# Mutating a minibinder against UPF0122 protein I4Q36_01460

A phenylalanine stands out on the first helix of the target, UPF0122 protein I4Q36_01460 from Bacilli. With two valines, it forms a hydrophobic patch bordered by polar and acidic side chains.

Target sequence: MTVSSFVRMNQLFGFYQSLLTLRQQEMLSLYYEEDYSLAEISEHYQISRQAVHDTIKRSEKALEQYEENLHLLERRLQREQWLDALEEQIDNKAAILAIVQQLRDYDE

Starting 77-residue minibinder: MSEEARELYERFRRDRRFRFFLSLFIRYARRERRGPRSREEALRLIEEMYEELAEIGLSEEMADVIREIFRYILLGE

The two are predicted to dock like this:
């Protein structure tokens, strides 16, 4: 697993976990937040490591599909970029007004 | 860890984005049970983490502090 994919899955889980089944939520929390191995999760639920792996992969695919339809992470990242730009341009009125207009248009 | 890096850490430790990504990268590093086995592997991991911080738009100063923290944790520098 790459750093990029780990970061992304944690962010998507933060936005969309309530849309997963309770079983999926628990398993992803053990895997991503509690650092449980597949073997430890397998023992916890008394199922095979392959079943754990498959459930995690289906859950990850579901999180990506929710983001493809809802774009909550994308919108958050864009909003953060504009807020960071505002902080950087605090003494530049024209630049501030341009960024403010981008923020107003983005939500429409 | 340098005194400069420690001072920057104290300034940034209250920042929510700084804390989130620092804790996330600590979890990622711990998830690798064996961790990096060589200096080259540690340097690649540190650079990969740094590139991710730039992609999400964390400030250069915050990203530099996180990189220094991971150089200390993984390399003893």
């Amino acid at each position: 697993m790459t750093v990029s994919s780990f970061v992304r899955m944690n962010q998507l889980f933060g936005f969309y976990q309530s849309l997963l089944t309770l079983r999926q939520q628990e398993m992803l929390s053990l895997y991503y937040e509690e650092d449980y191995s597949l073997a430890e999760i397998s023992e916890h639920y008394q199922i095979s490591r392959q079943a754990v792996h498959d459930t995690i992969k289906r859950s990850e695919k579901a999180l990506e599909q929710y983001e493809e339809n809802l774009h909550l992470l994308e919108r958050r990242l864009q909003r953060e970029q504009w807020l960071d730009a505002l902080e950087e341009q605090i003494d530049n009125k024209a630049a501030i007004l341009a960024i403010v207009q981008q923020l107003r248009d983005y939500d429409e | 860890m340098s005194e400069e890096a420690r001072e920057l850490y104290e300034r940034f430790r209250r920042d929510r984005r700084f804390r989130f990504f620092l804790s996330l990268f600590i979890r990622y590093a711990r998830r690798e049970r064996r961790g990096p086995r060589s200096r080259e592997e540690a340097l690649r991991l540190i650079e990969e983490m740094y590139e991710e911080l730039a992609e999400i738009g964390l400030s250069e100063e915050m990203a530099d502090v996180i990189r220094e923290i991971f150089r200390y944790i993984l390399l003893g520098e």

All structures here, and all judgments of whether binding rises, falls or holds, are computed rather than measured. Each variant is made from, and compared with, the best design so far, called the template. Residues belong to the binder unless labelled as the target's.

## Leu24Val/Glu32Tyr

Does Leu24Val/Glu32Tyr leave the target bound more firmly?

Prediction: Yes, more firmly.

On helix 2, the smaller Val24 keeps leucine's contacts with target Phe6, Val7 and Asn10, while position 32 still only grazes target Met1. Phe20, Phe21 and Arg27 gain packing, perhaps because valine lets the helix settle closer, though neither mutation is tested alone. Both enter the template.

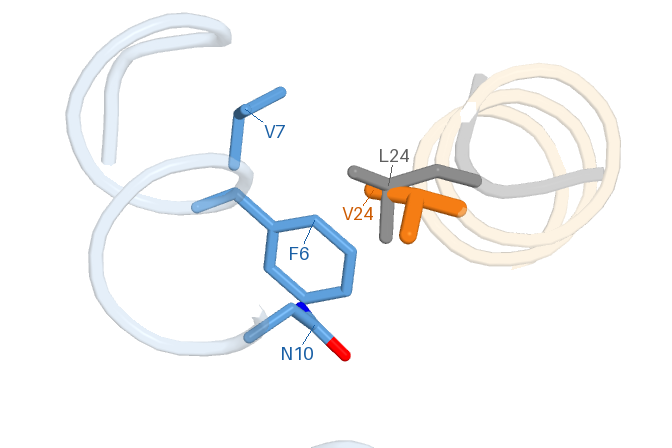
Leu24Val beside target Phe6, Val7 and Asn10, with the old side chain gray, the new one orange and target residues blue. The close-ups each come from a single predicted structure, whose polar contacts are dashed; a bond that most other predictions lack is treated as absent in the text.

## Phe20Tyr/Val24Phe/Arg30Pro/Ile56Tyr

Suppose Phe20Tyr/Val24Phe/Arg30Pro/Ile56Tyr is introduced. What happens to binding?

Prediction: It probably weakens greatly.

No reliable complex emerges. Phenylalanine may crowd the space Val24 fills, while proline cannot keep Arg30's salt bridge to target Asp35 and may distort helix 2.

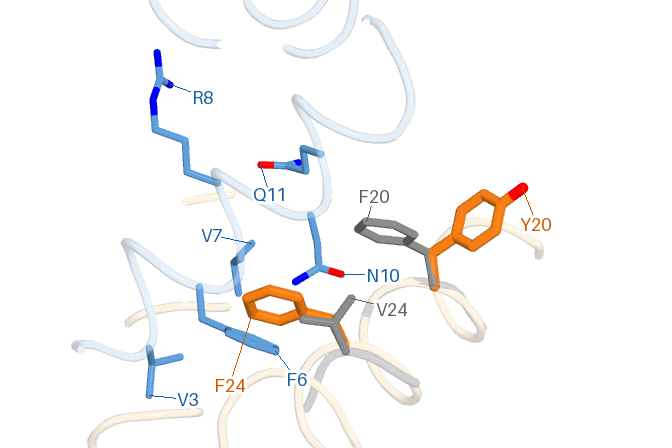
Val24Phe and Phe20Tyr overlaid on the template's pose, near target Phe6, Val7, Asn10 and Gln11.

## Arg27Phe

Would Arg27Phe make the binder hold the target any differently?

Prediction: Yes, far more weakly.

Arg27 hydrogen-bonds to target Asn10 and the backbone of target Tyr32. A phenyl ring can make neither bond, which may be why the variant has no dependable placement.

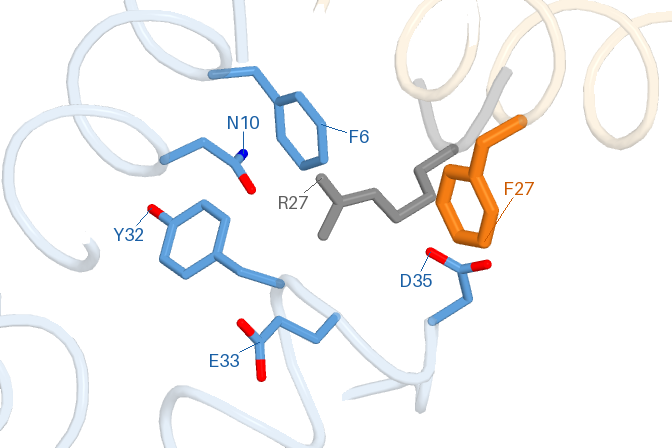
Arg27Phe overlaid on the template's pose, near target Phe6, Asn10 and Tyr32.

## Tyr28His

In short, what is the expected effect of Tyr28His?

Prediction: It should diminish binding sharply.

Tyr28 lies against target Thr2, Val3 and Phe6 and hydrogen-bonds to the backbone of target Met1 and Val3. Histidine may be too short to do both jobs, although its placement is uncertain.

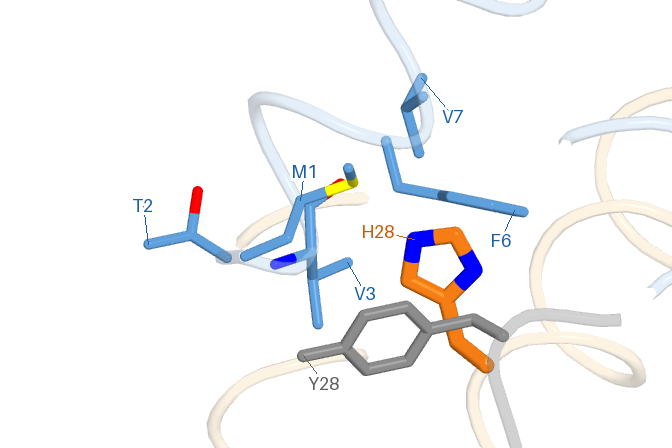
Tyr28His overlaid on the template's pose, near target Met1, Thr2, Val3 and Phe6.

## Phe20Gly

How is Phe20Gly expected to bind relative to the template?

Prediction: Binding is likely much impaired.

Glycine removes the ring that rests on target Asn10 and Gln11, and its flexibility may also loosen helix 2. The variant finds no convincing fit.

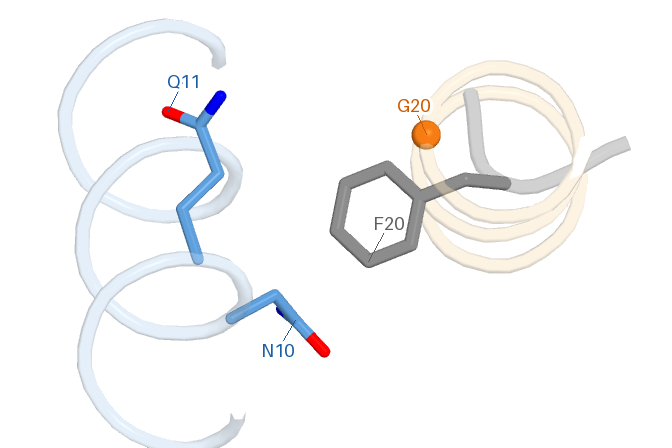
Phe20Gly overlaid on the template's pose, near target Asn10 and Gln11.

## Ile56Asn

Does Ile56Asn compromise binding?

Prediction: It doesn't; it strengthens it greatly.

On helix 3, Ile56 only brushes target Val7 and Leu77, whereas asparagine hydrogen-bonds to target Gln11. Pairing the two amides apparently outweighs a lost hydrogen bond between Arg31 and target Tyr31. Asn56 joins the template.

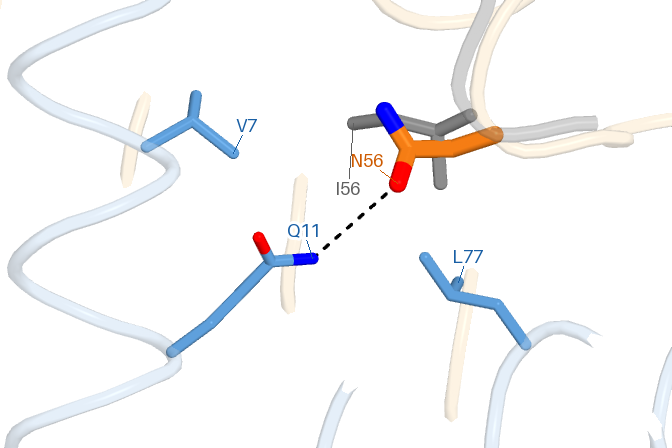
Ile56Asn beside target Val7, Gln11 and Leu77.

## Glu52Val

Is the target held more firmly with Glu52Val?

Prediction: No, about as firmly.

Valine preserves this helix 3 position's packing against target Val3, Ser4 and Val7. It gives up a hydrogen bond to that serine, which therefore seems dispensable. The template keeps Glu52.

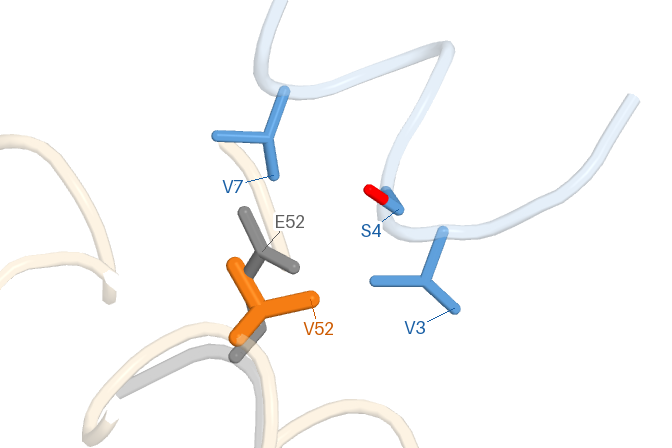
Glu52Val beside target Val3, Ser4 and Val7.

## Tyr32Ile/Met49His

Suppose the binder carries Tyr32Ile/Met49His. What becomes of binding?

Prediction: It probably weakens a great deal.

Position 32 has no lasting target contact before or after. His49 still meets target Val3, but Glu52 loses its packing against target Val7. A polar ring may suit this hydrophobic spot less well than methionine, though the two mutations' effects cannot be separated.

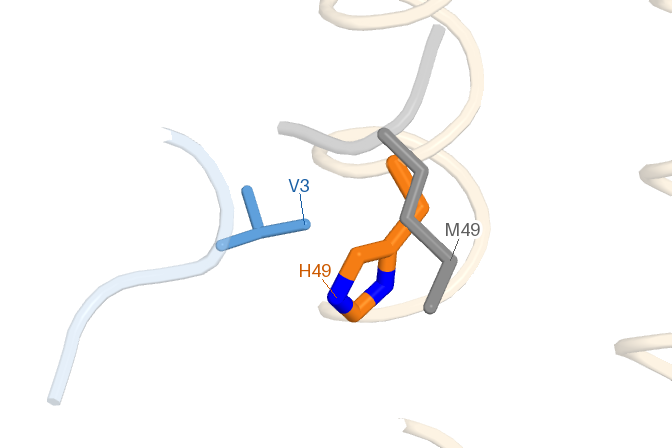
Met49His beside target Val3.

## Arg14Gly

Would Arg14Gly leave the target bound any differently?

Prediction: No, essentially no differently.

Neither residue at this loop position makes steady contact with the target. The template stays as it is.

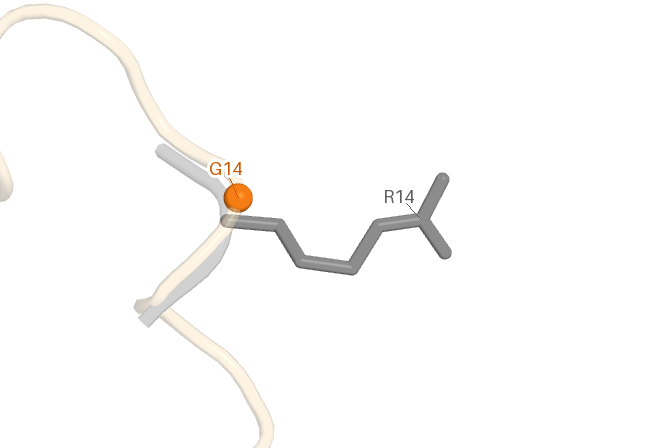
Arg14Gly, with no target residue near enough to draw.

## Ala29Leu

Briefly, what effect should Ala29Leu have?

Prediction: It is expected to diminish binding severely.

Ala29 has no regular partner on the target, so contacts do not explain the result, and the variant's binding geometry is unresolved. Leucine's bulk might disturb the binder's own fold.

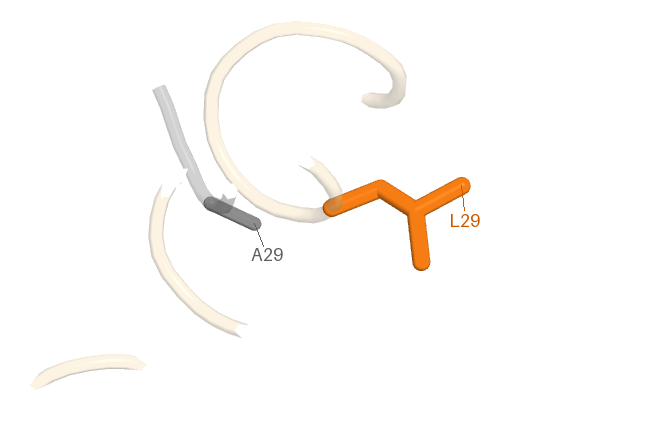
Ala29Leu overlaid on the template's pose, with no target residue near enough to draw.

## Arg17Lys/Phe20Tyr/Phe21Trp/Tyr32Leu

What is the expected outcome of Arg17Lys/Phe20Tyr/Phe21Trp/Tyr32Leu?

Prediction: Binding is likely impaired relative to the template.

Tyr20 only skims target Asn10 and Gln11, where phenylalanine packs, while the larger Trp21 reaches target Gln11 as well as Val7. Position 17's salt bridge moves from target Asp84 to Glu80, and position 32 stays out of contact. Val24 and Glu52 each lose packing against a target valine, suggesting that the bigger rings unsettle the fit.

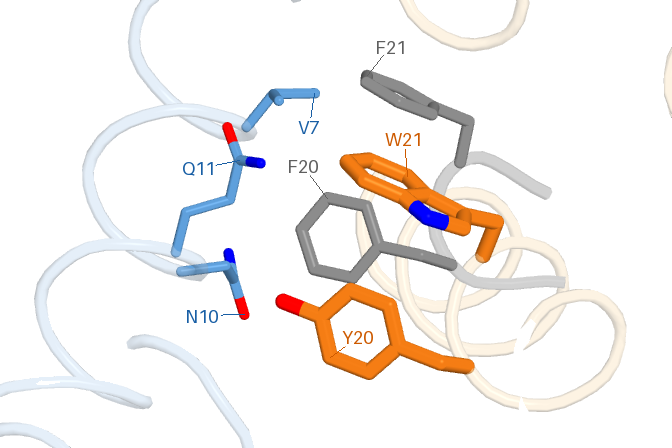
Phe20Tyr and Phe21Trp beside target Val7, Asn10 and Gln11.

## Arg14Gly/Phe25Ala/Gly35Arg/Glu52Val

Is binding compromised by Arg14Gly/Phe25Ala/Gly35Arg/Glu52Val?

Prediction: No, it is strengthened.

Ala25 gives up phenylalanine's contacts with target Val3 and Val7, which Val52 still covers. Phe21 gains packing against target Gln11, Arg27 loses its bond to the backbone of target Tyr32, and loop positions 14 and 35 make no steady contact. Arg14Gly and Glu52Val are each about neutral alone, so the gain may come from the other mutations or from the combination. All four enter the template.

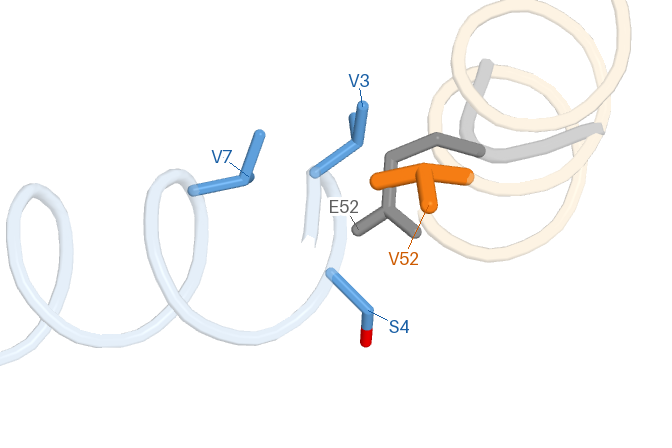
Glu52Val beside target Val3, Ser4 and Val7.

## Arg27His/Tyr28Met/Glu48Phe/Asn56Met

Does Arg27His/Tyr28Met/Glu48Phe/Asn56Met hold the target more firmly than the template does?

Prediction: No, far less firmly.

Every replaced residue hydrogen-bonds to the target, including Glu48, which reaches the backbone of target Val3 and Ser4. The mostly nonpolar replacements probably cannot sustain this network, and no trustworthy complex results.

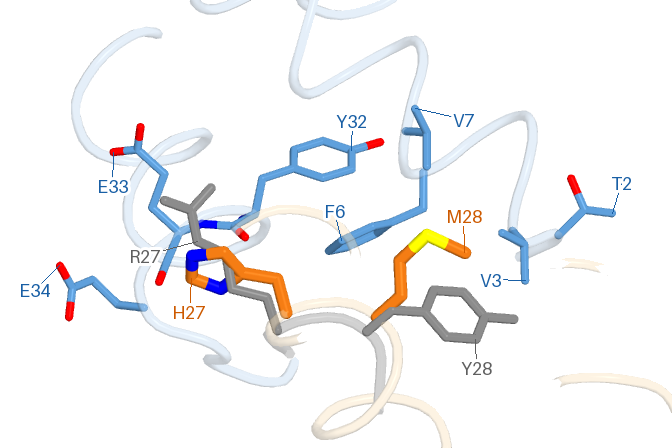
Tyr28Met and Arg27His overlaid on the template's pose, near target Val3, Phe6, Tyr32 and Glu33.

## Arg16Phe/Arg17Pro/Arg31Asp/Arg34Trp

If Arg16Phe/Arg17Pro/Arg31Asp/Arg34Trp is introduced, what happens to binding?

Prediction: It probably weakens drastically.

In the template, Arg16 pairs with target Glu80, Arg17 with target Glu80 and Asp84, and Arg34 with target Asp35 and Glu40. Arg31 lies against target Phe6 and Tyr31. The variant cannot be placed reliably, plausibly because it strips positive charge from an acidic neighbourhood and puts proline in a helix.

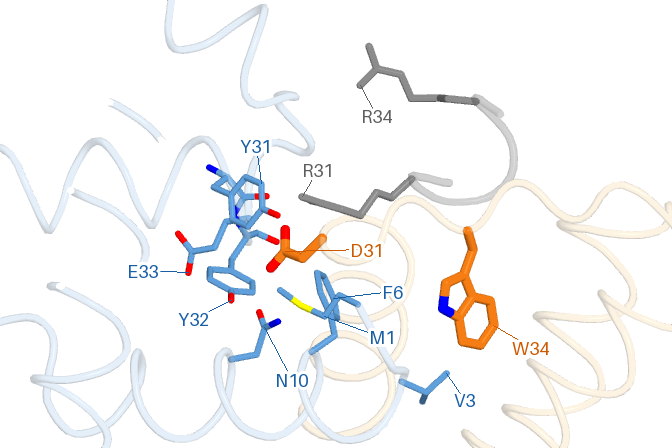
Arg31Asp and Arg34Trp overlaid on the template's pose, near target Phe6, Tyr31 and Glu33.

## Arg17His/Glu48Tyr

Would Arg17His/Glu48Tyr bind any differently from the template?

Prediction: Yes, much more weakly.

His17, short and mostly uncharged, loses the salt bridges to target Glu80 and Asp84. Tyr48 still touches target Val3 but lacks glutamate's hydrogen bonds to the target backbone. Arg16 and Arg34 also lose salt bridging, and either mutation could be responsible.

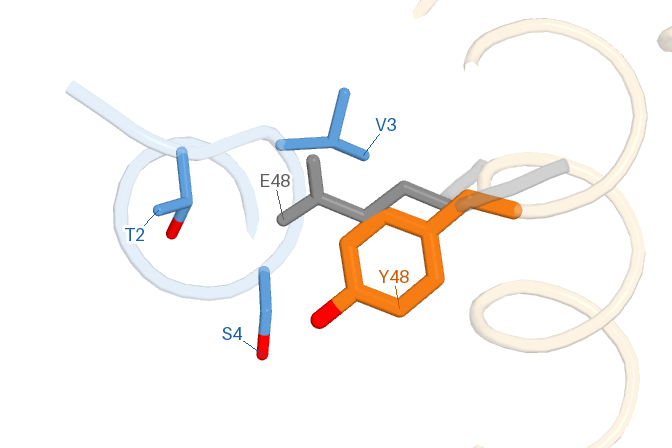
Glu48Tyr beside target Thr2, Val3 and Ser4.

## Arg27Trp/Arg31Pro

What should Arg27Trp/Arg31Pro do?

Prediction: It is expected to diminish binding greatly.

Both arginines rest against target Phe6, with Arg27 hydrogen-bonding to target Asn10 and Arg31 to target Tyr31. Tryptophan may fit poorly and proline may kink helix 2, but the modelled complex is too uncertain to tell.

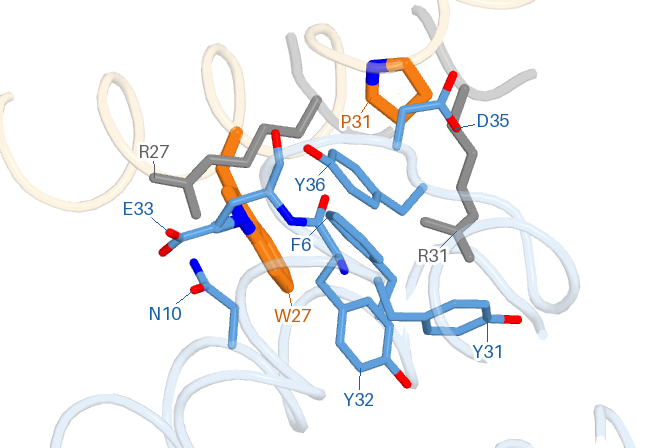
Arg27Trp and Arg31Pro beside target Phe6, Asn10 and Tyr31.

## Arg27Met

How should Arg27Met compare with the template?

Prediction: Binding is likely severely impaired.

Methionine retains the packing against target Phe6 and Glu33 but loses the hydrogen bond to target Asn10. Arg16 and Glu48 lose polar contacts too. This single mutation suggests that arginine's charged, hydrogen-bonding tip matters beyond its packing.

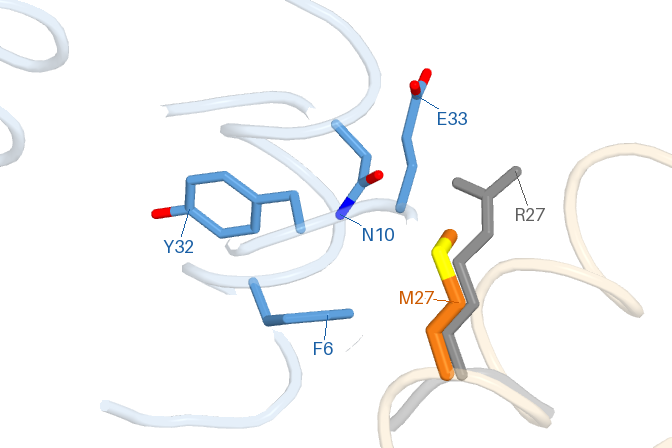
Arg27Met beside target Phe6, Asn10, Tyr32 and Glu33.

## Phe20Leu/Asn56Asp

Does Phe20Leu/Asn56Asp compromise binding?

Prediction: Yes, heavily.

Leu20 no longer covers target Asn10 and Gln11, and Asp56 loses the hydrogen bond to that glutamine. Aspartate has asparagine's shape but is charged and lacks its side-chain donor. Both mutations loosen contact with target Gln11, so both may contribute.

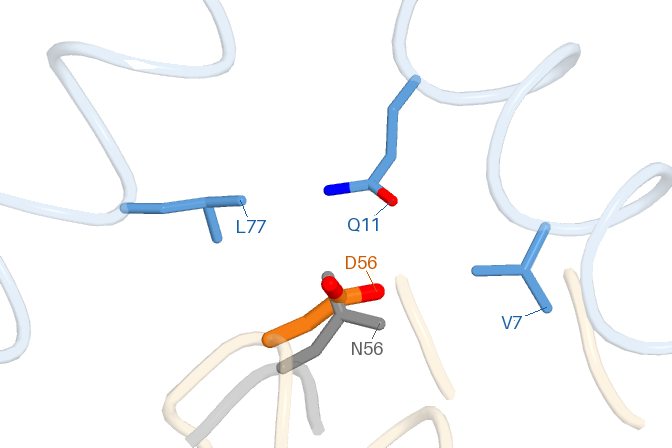
Asn56Asp beside target Val7, Gln11 and Leu77.

## Glu48Asp/Val52Ala

Does Glu48Asp/Val52Ala leave the target more firmly bound?

Prediction: No, much less firmly.

Asp48 loses the bonds to the backbone of target Val3 and Ser4, and Ala52 no longer reaches target Val7. Both side chains may simply be too short. New contacts from Arg27 and Asn56 apparently fail to compensate.

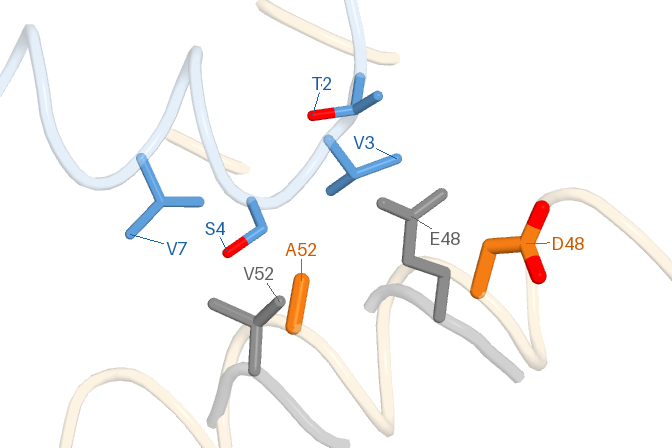
Val52Ala and Glu48Asp beside target Thr2, Val3, Ser4 and Val7.

## The resulting design

The best design overall is the Arg14Gly/Phe25Ala/Gly35Arg/Glu52Val variant, which also inherits Leu24Val/Glu32Tyr and Ile56Asn. It is predicted to bind far better than the start, with a confidently modelled interface.

Final sequence: MSEEARELYERFRGDRRFRFFLSVAIRYARRYRRRPRSREEALRLIEEMYEVLAENGLSEEMADVIREIFRYILLGE

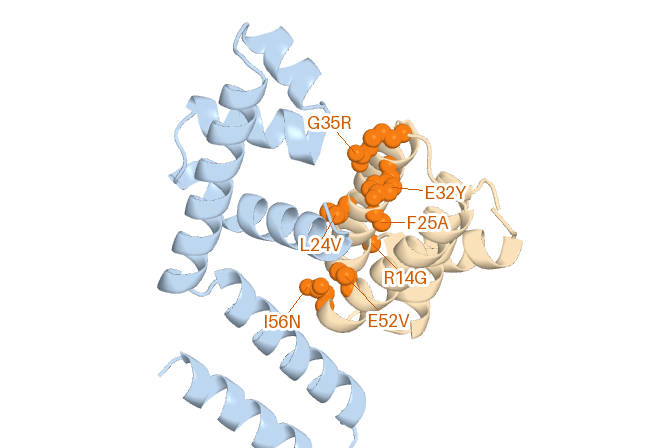
The final complex, with the target pale blue, the binder pale orange and side chains that differ from the start as orange spheres.

## What this target wants from a binder

The predictions favor compact hydrophobic packing around target Val3, Phe6 and Val7, supplied by Val24, Met49 and Val52, although glutamate serves about equally at 52. Alongside, they favor phenylalanines at 20 and 21 over the combinations tried.

They also favor hydrogen bonds with the right reach: Arg27 to target Asn10, Asn56 to target Gln11, Arg31 to target Tyr31, and Tyr28 and Glu48 to the target's N-terminal backbone. Arginines at 16, 17 and 34 complement the acidic rim. The evidence is clearest at 20, 27, 28 and 56, where single mutations isolate the effect.

The predictions argue against nonpolar replacements at 27, histidine at 28, glycine at 20 and leucine at 29. Less directly, the combined variants warn against prolines in helix 2, a large ring at 24, histidine at 49, shorter side chains at 48 and 52, and loss of the rim's salt bridges.